Client: The target is a thioredoxin family protein from Euryarchaeota, possibly one domain of a longer chain: MEVYHFHRTQQCYSCRTVGAYAEETVKTYFAPELESGRVVFGHINIEEPENKALVDQYEPTGSSLWIGVYDKDGFHKEENVNVWYKIGDKEAYLAYLKEVVDKRLAGDLS
The starting binder is a nanobody: QVQLVESGGGSVQAGGSLRLSCAASGYTSSNYIMGWFRQAPGKEREGVAALRTGVGYTYYADSVKGRFTVSLDNAKNTVYLQMNSLKPEDTALYYCAATRFLYGGILKPSGFDYWGQGTQVTVSA

The predicted pose of the binder on its target:
Amino acid sequence: MEVYHFHRTQQCYSCRTVGAYAEETVKTYFAPELESGRVVFGHINIEEPENKALVDQYEPTGSSLWIGVYDKDGFHKEENVNVWYKIGDKEAYLAYLKEVVDKRLAGDLS
Amino acid sequence: QVQLVESGGGSVQAGGSLRLSCAASGYTSSNYIMGWFRQAPGKEREGVAALRTGVGYTYYADSVKGRFTVSLDNAKNTVYLQMNSLKPEDTALYYCAATRFLYGGILKPSGFDYWGQGTQVTVSA
């Protein structure tokens, strides 16, 4: 699965925080999955021409957090907008995103 | 640990072709990013091509688009760079690289964790 923080070249505090907390979530709770390659994480500048194919696949419109899952039925993408409501509470953000990633790794797309 | 072993470098005349190989080992998932980078004398290392192995999506620098093709052989865990219509300006030390982490761009050298030793490509006029 993939977890991407899409951003512009210039980022406001909120956009940097969404990305920083997502990175911390993945590194803290999914270190084995990062090592095995079961999880890929990235900060993706949507304005870099080299990222065009990745941006076309996920279709982000701006600063956002996306999860991509690959299974026998193909590729499934989802934007997580709820993280924006948690940027003021780091512990809540990390716990929330950990739960989402746990579900997706188990094959639960709900 | 991911380990990368490159091969296929050499000398050709302009207009010729070469195929570089990068054998990867030490990973347990097909979900990572492989990149080809190059460094000419006196220049910075630059991204040439990349492949997201989980979905097979490919990425190319504008300078090689239409001439170079990156591909994956899943059975051998080997990534290839087919280089066609080679030009003298393609002369460089070519590196294979891999990562599960991206910072800003898929062709950015600073975003890659694992590197091969490099293989020389020389294109004479």
How does it sit on the target?

Consultant: Mostly through CDR3. Numbering is sequential along each chain. The backbones of the binder's L102 and G104 pair with the target's F41, H43 and N45, strand against strand. On one side, R100, F101 and Y103 reach the target's helix residues E23 and K27 and the nearby L34 and E35. On the other, K108 forms a salt bridge with the target's E48. CDR2 places R52 against the target's E2 and Y59 against its A53 and L54, while CDR1 touches the target around M1, S36 and G37. All of this is computed: both the structures and the effects I report come from a prediction model's score of the interface, not from measurement.

Client: The first candidate is Y57N, in CDR2. Is it deleterious to binding of the target?

Consultant: In the working design, Y57 lies against the target's Q57. Yes, the mutation is predicted to be deleterious, so Y57 stays. N57 makes only faint contact with the target's A53 and Q57. Asparagine is smaller than tyrosine and has no aromatic ring, which probably leaves less surface to share.

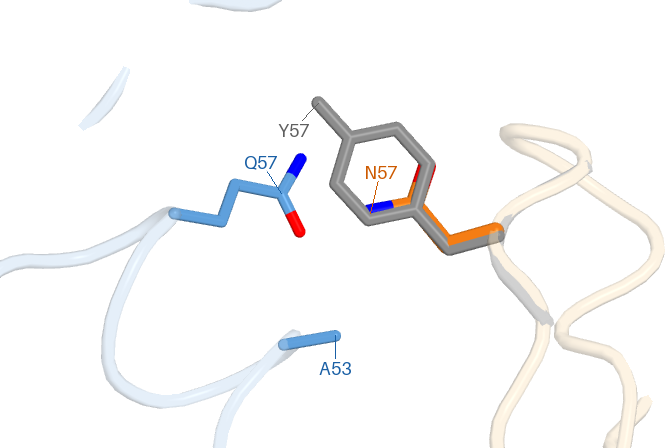
Y57N beside the target's A53 and Q57, with the old side chain in gray, the new one in orange and the target's residues in blue. Only one of the repeated predictions is pictured each time, with dashes for its possible hydrogen bonds; the text counts only contacts that most of the models share.

Client: Next, N31D in CDR1, T58M in CDR2 and G104S in CDR3, together. How would binding shift?

Consultant: N31 hydrogen-bonds to the backbone of the target's M1, and T58 only grazes its A53. G104 pairs through its backbone with the target's H43 and N45, and also reaches N51. Binding would be expected to weaken greatly, and the model finds no placement it trusts. The working design is unchanged. A side chain at 104 may crowd that backbone pairing, but the three mutations can't be separated.

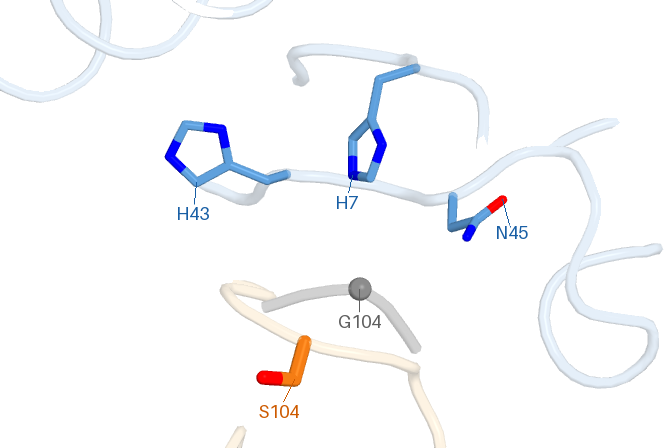
G104S, laid onto the earlier design's pose, with the target's H7, H43 and N45.

Client: Could V55F, F101R and G104S together boost the binder's avidity for the target?

Consultant: V55 rests on the target's Y70. F101 sits among its E23, K27, L34 and F41, and G104 holds the backbone pairing just described. No, the combination is predicted to reduce binding severely, with no reliable pose, and it is dropped. F101R swaps an aromatic ring for a positive charge close to the target's K27, which may repel it, though the loss belongs to the trio.

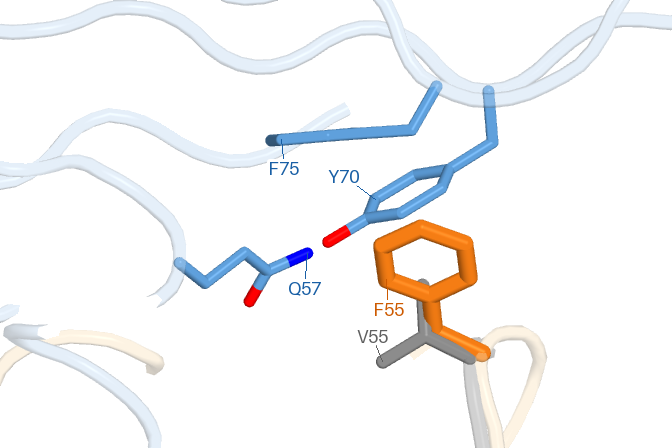
V55F, laid onto the earlier design's pose, with the target's Q57, Y70 and F75.

Client: Y57L, L102P and S110E: good idea or bad idea for binding?

Consultant: Y57 covers the target's Q57. L102 pairs through its backbone with the target's F41 and H43 and rests its side chain on I44, while S110 has no steady contact. Bad idea; predicted binding drops sharply and the interface is no longer resolved. The working design stands. Proline has no backbone N–H to offer, so L102P may well interrupt the pairing, but no single mutation is isolated here.

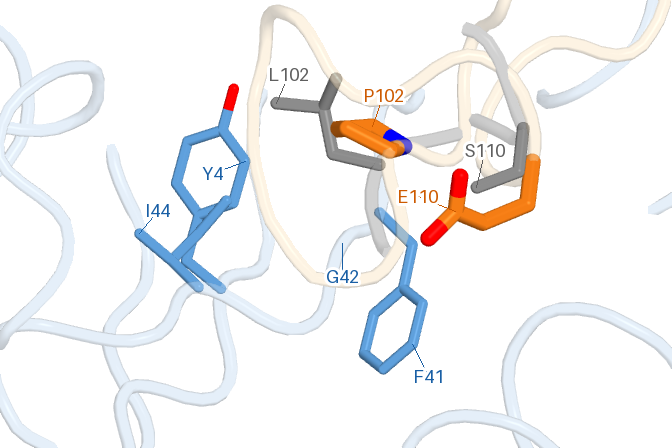
L102P and S110E with the target's Y4, F41, G42 and I44.

Client: Good or bad for binding: Y57L, K108S and D113Q?

Consultant: Y57 again lies on the target's Q57. K108 forms a salt bridge with the target's E48 and rests against E50, and D113 has no steady contact. Bad, by a wide margin in the prediction, and no dependable pose remains. None of the three is kept. Serine carries no charge to answer the target's glutamates, which is a plausible part of the loss.

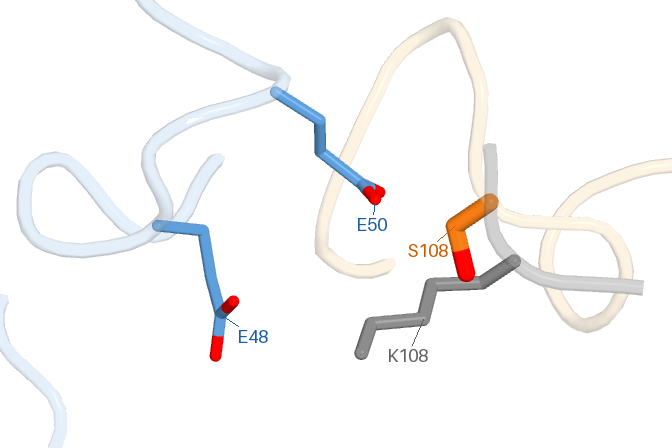
K108S with the target's E48 and E50.

Client: What about G105L alone, in CDR3? Is that deleterious?

Consultant: G105 makes only slight contact with the target's E50 and N51. Yes, it is predicted to be strongly deleterious: the model can't place the binder with confidence, so G105 stays. Leucine is far bulkier than glycine and probably doesn't fit in so close a spot.

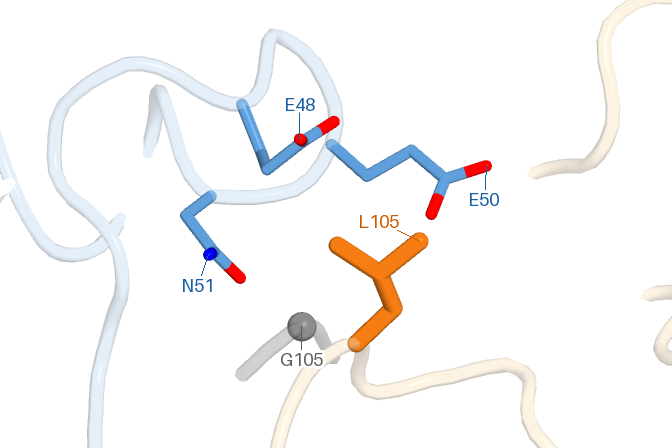
G105L with the target's E48, E50 and N51.

Client: Now three CDR3 mutations: R100S, F101L and I106L. How would binding shift if the binder took them on?

Consultant: R100 has a salt bridge with the target's E35, hydrogen bonds to the backbone of L34 and E35, and backbone pairing with F41. F101 sits among E23, K27, L34 and F41. I106 lies on E50, and its backbone reaches E50 and N51. Binding would probably strengthen, so all three carry forward into the working design. S100 keeps the pairing with F41 and a hydrogen bond to the backbone of L34, and now lies near V40. L101 touches K27 and F41, while L106 stays by E50 and N51. The salt bridge to E35 is gone, so the contacts alone don't explain the gain, and it can't be assigned to any one of the three.

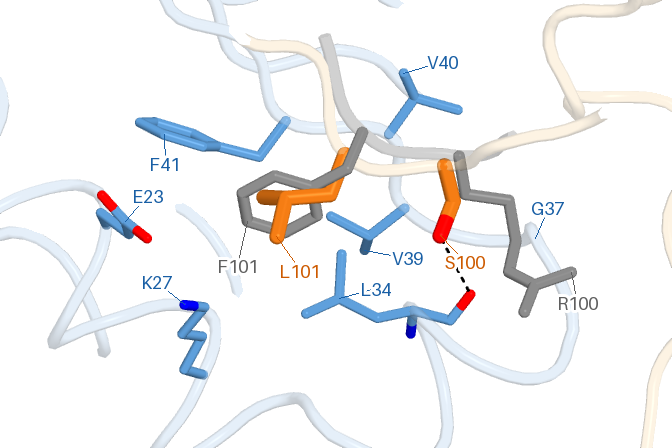
R100S and F101L with the target's E23, K27, L34, G37, V39, V40 and F41.

Client: Could K108Y boost avidity from there?

Consultant: K108 now forms salt bridges with both E48 and E50 of the target. No, it is predicted to reduce binding severely, and the pose becomes unreliable. K108 stays. Tyrosine is large and can hydrogen-bond, but it lacks the positive charge that probably matters beside two glutamates.

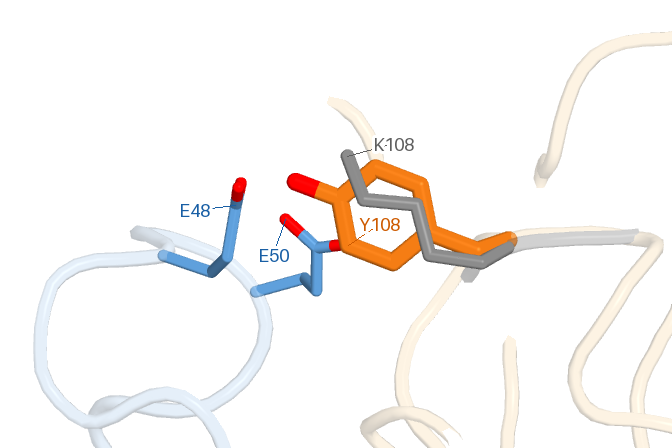
K108Y, laid onto the earlier design's pose, with the target's E48 and E50.

Client: I33V, in CDR1: good idea or bad idea?

Consultant: I33 rests against the target's V40. Good idea; predicted affinity rises, and V33 joins the working design. V33 itself has no steady contact with the target, while Y59 and L106 both gain contact with its L54. Valine is slightly smaller than isoleucine, which may let the binder settle a little differently, but the contacts don't show this directly.

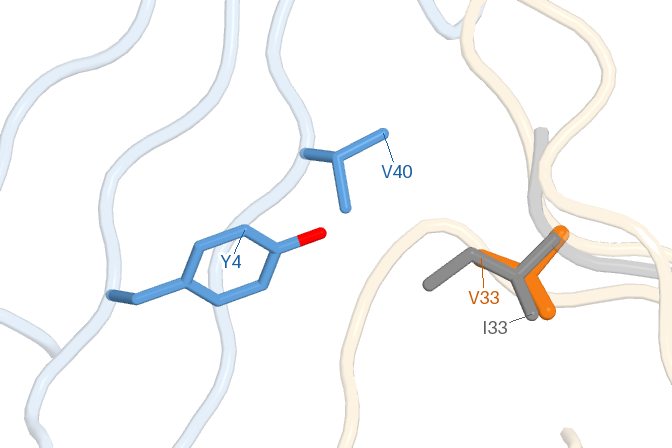
I33V with the target's Y4 and V40.

Client: Good or bad for binding: V55A?

Consultant: V55 lies on the target's Y70. Neither good nor bad: predicted binding stays about level, so V55 is kept. A55 still touches Y70. Y32 gains a hydrogen bond to the backbone of the target's L34, while Y59 and L106 lose their contact with L54. Those changes may roughly cancel.

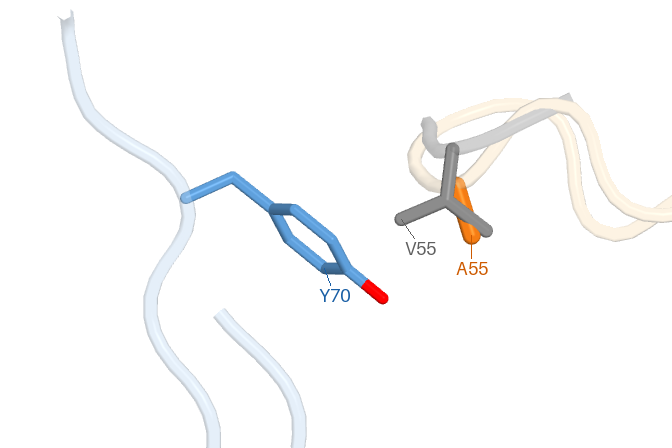
V55A with the target's Y70.

Client: Are N31I, S100Y and L102I deleterious as a set?

Consultant: N31 now hydrogen-bonds to the backbone of the target's G37 and R38. S100 bonds to the backbone of L34 and pairs with F41, and L102 pairs with F41 and H43 while covering I44. Yes, the set is predicted to be highly deleterious, with no settled pose, and the working design is unchanged. Isoleucine at 31 can't make the side-chain hydrogen bond that asparagine does, which may contribute, but the three effects are tangled.

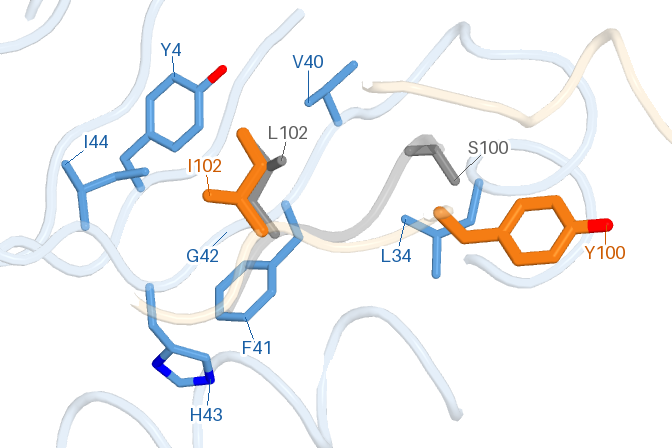
S100Y and L102I with the target's Y4, L34, V40, F41, G42, H43 and I44.

Client: How would S29E, S100D and L106I together shift binding?

Consultant: S29 pairs through its backbone with the target's S36 and sits by G37 and R38. S100 holds L34 and F41 as before, and L106 touches L54 while its backbone reaches E50 and N51. Binding would likely weaken a great deal, and the predicted interface loses its definition. All three are left out. D100 would put a negative charge near the target's E35, a likely source of repulsion, though the mutations weren't tried separately.

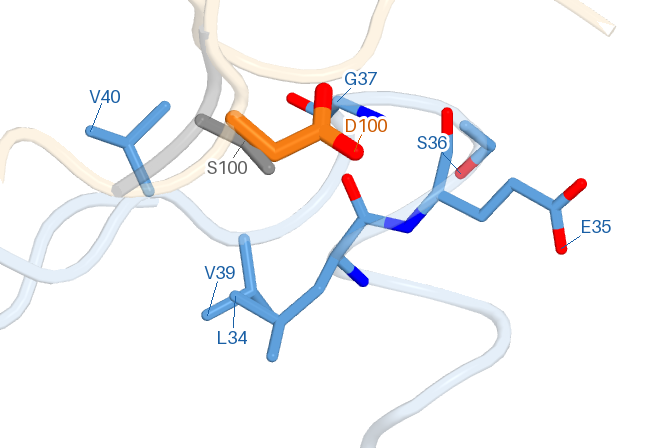
S100D, laid onto the earlier design's pose, with the target's L34, E35, S36, G37, V39 and V40.

Client: Could K108V do better than the lysine?

Consultant: K108 bridges to the target's E48 and E50. No, V108 is predicted to cut binding heavily, again without a credible pose, so the lysine remains. Valine is uncharged and nonpolar, and probably suits this acidic patch poorly.

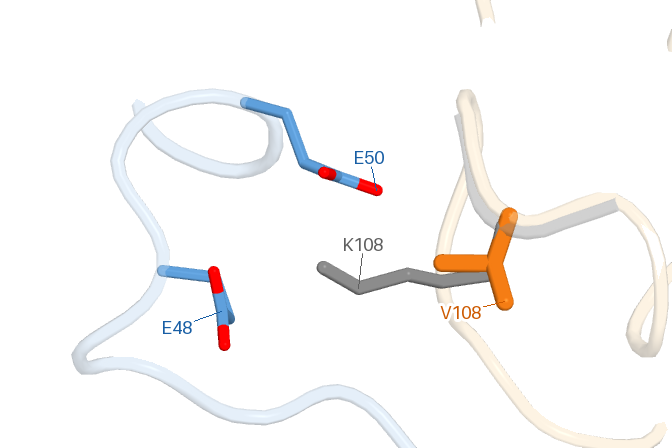
K108V, laid onto the earlier design's pose, with the target's E48 and E50.

Client: S100R would bring back the original arginine. Good idea or bad idea?

Consultant: S100 bonds to the backbone of the target's L34, lies near V40 and pairs with F41. Bad idea; predicted binding drops steeply and the pose is lost, so S100 stays. This is a surprise on charge alone, since arginine could meet E35 as it did at the start. Its greater bulk may no longer suit the altered loop, but the contacts don't settle it.

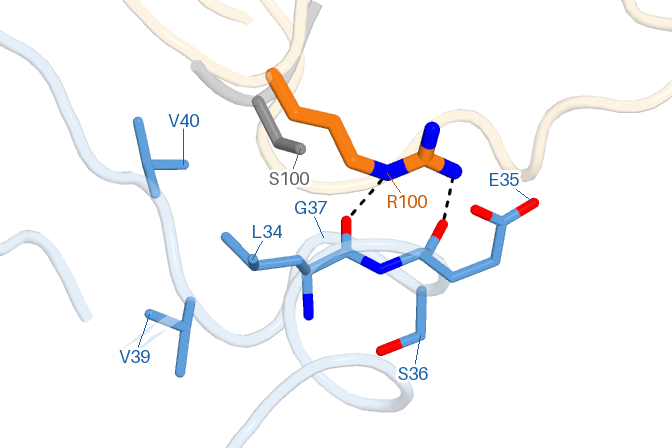
S100R with the target's L34, E35, S36, G37, V39 and V40.

Client: Good or bad for binding: Y57N, Y103P and L107I?

Consultant: Y57 lies on the target's Q57. Y103 hydrogen-bonds to E23 and K27 and rests by H43, and L107 touches E50 with both backbone and side chain. Bad, and strongly so in the prediction, with nothing reliable left to inspect. The working design holds. Proline can't supply tyrosine's hydroxyl for those hydrogen bonds, which may be one cause among three.

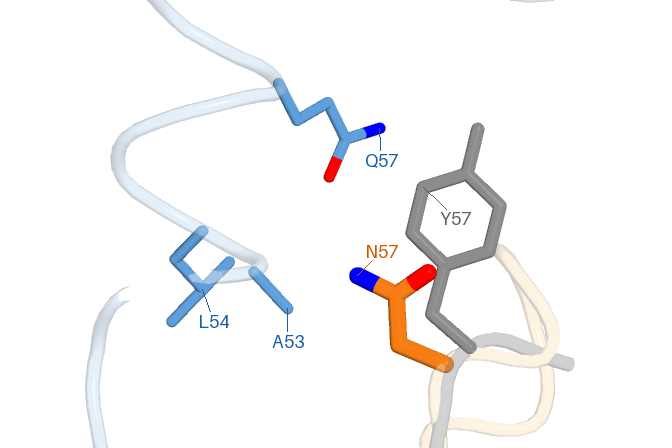
Y57N with the target's A53, L54 and Q57.

Client: And G54N, in CDR2: is it deleterious?

Consultant: G54 has no steady contact with the target. No; it is predicted to be advantageous, and N54 enters the working design. N54 hydrogen-bonds to the target's E2 and rests on Y70. Y59 moves from A53 and L54 to P49 and E50, and L106 loses L54. The likely reason is that asparagine brings a polar side chain where glycine had none.

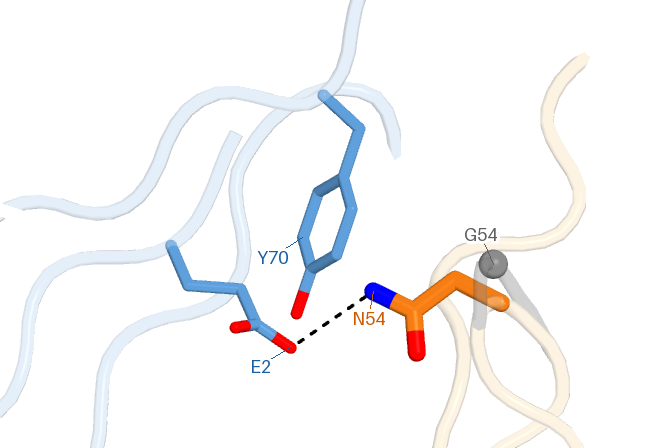
G54N with the target's E2 and Y70.

Client: Where does that leave the working design?

Consultant: It is the best of the series, predicted to bind far better than the start, with a confident modelled interface. It carries I33V, G54N, R100S, F101L and I106L: QVQLVESGGGSVQAGGSLRLSCAASGYTSSNYVMGWFRQAPGKEREGVAALRTNVGYTYYADSVKGRFTVSLDNAKNTVYLQMNSLKPEDTALYYCAATSLLYGGLLKPSGFDYWGQGTQVTVSA

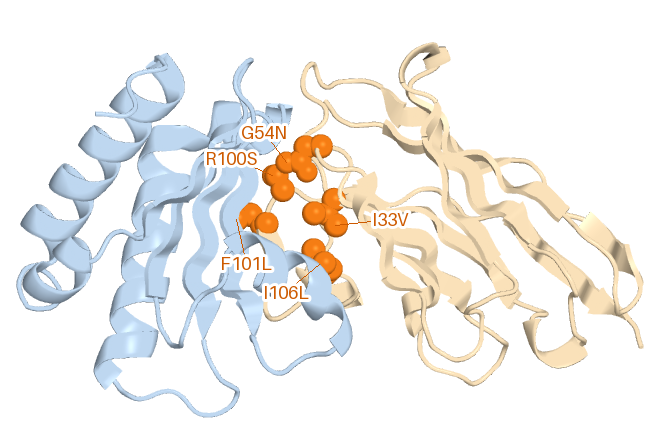
The whole final complex, with the target in pale blue, the binder in pale orange and the side chains that differ from the start as orange spheres.

Client: What does this target want from a binder?

Consultant: The predictions favor a CDR3 that pairs with the target's strand at F41, H43 and N45 through L102 and G104. Changes at those two positions only ever failed in groups, so keeping them is prudent rather than proven. G105 is clearer: leucine alone was very costly, so avoid bulk there.

Position 108 wants a positive charge facing the target's E48 and E50. Tyrosine and valine each failed alone, and serine failed in a group. Position 100 favors small, polar serine in the improved loop, where arginine alone failed. Leucine at 101 and 106 came in with that serine, so their separate value is unknown. Y103 is worth keeping for its hydrogen bonds to E23 and K27, though it was only tested in company.

In CDR2, keep a broad aromatic at 57, since asparagine alone did worse. Use asparagine at 54 to reach E2, beside R52 and its salt bridge to the same residue. Position 55 tolerates valine or alanine. In CDR1, valine at 33 is favored over isoleucine, and the polar S29 and N31 are best left alone, with the same doubt about grouped changes. Whether any of these designs really binds remains unknown.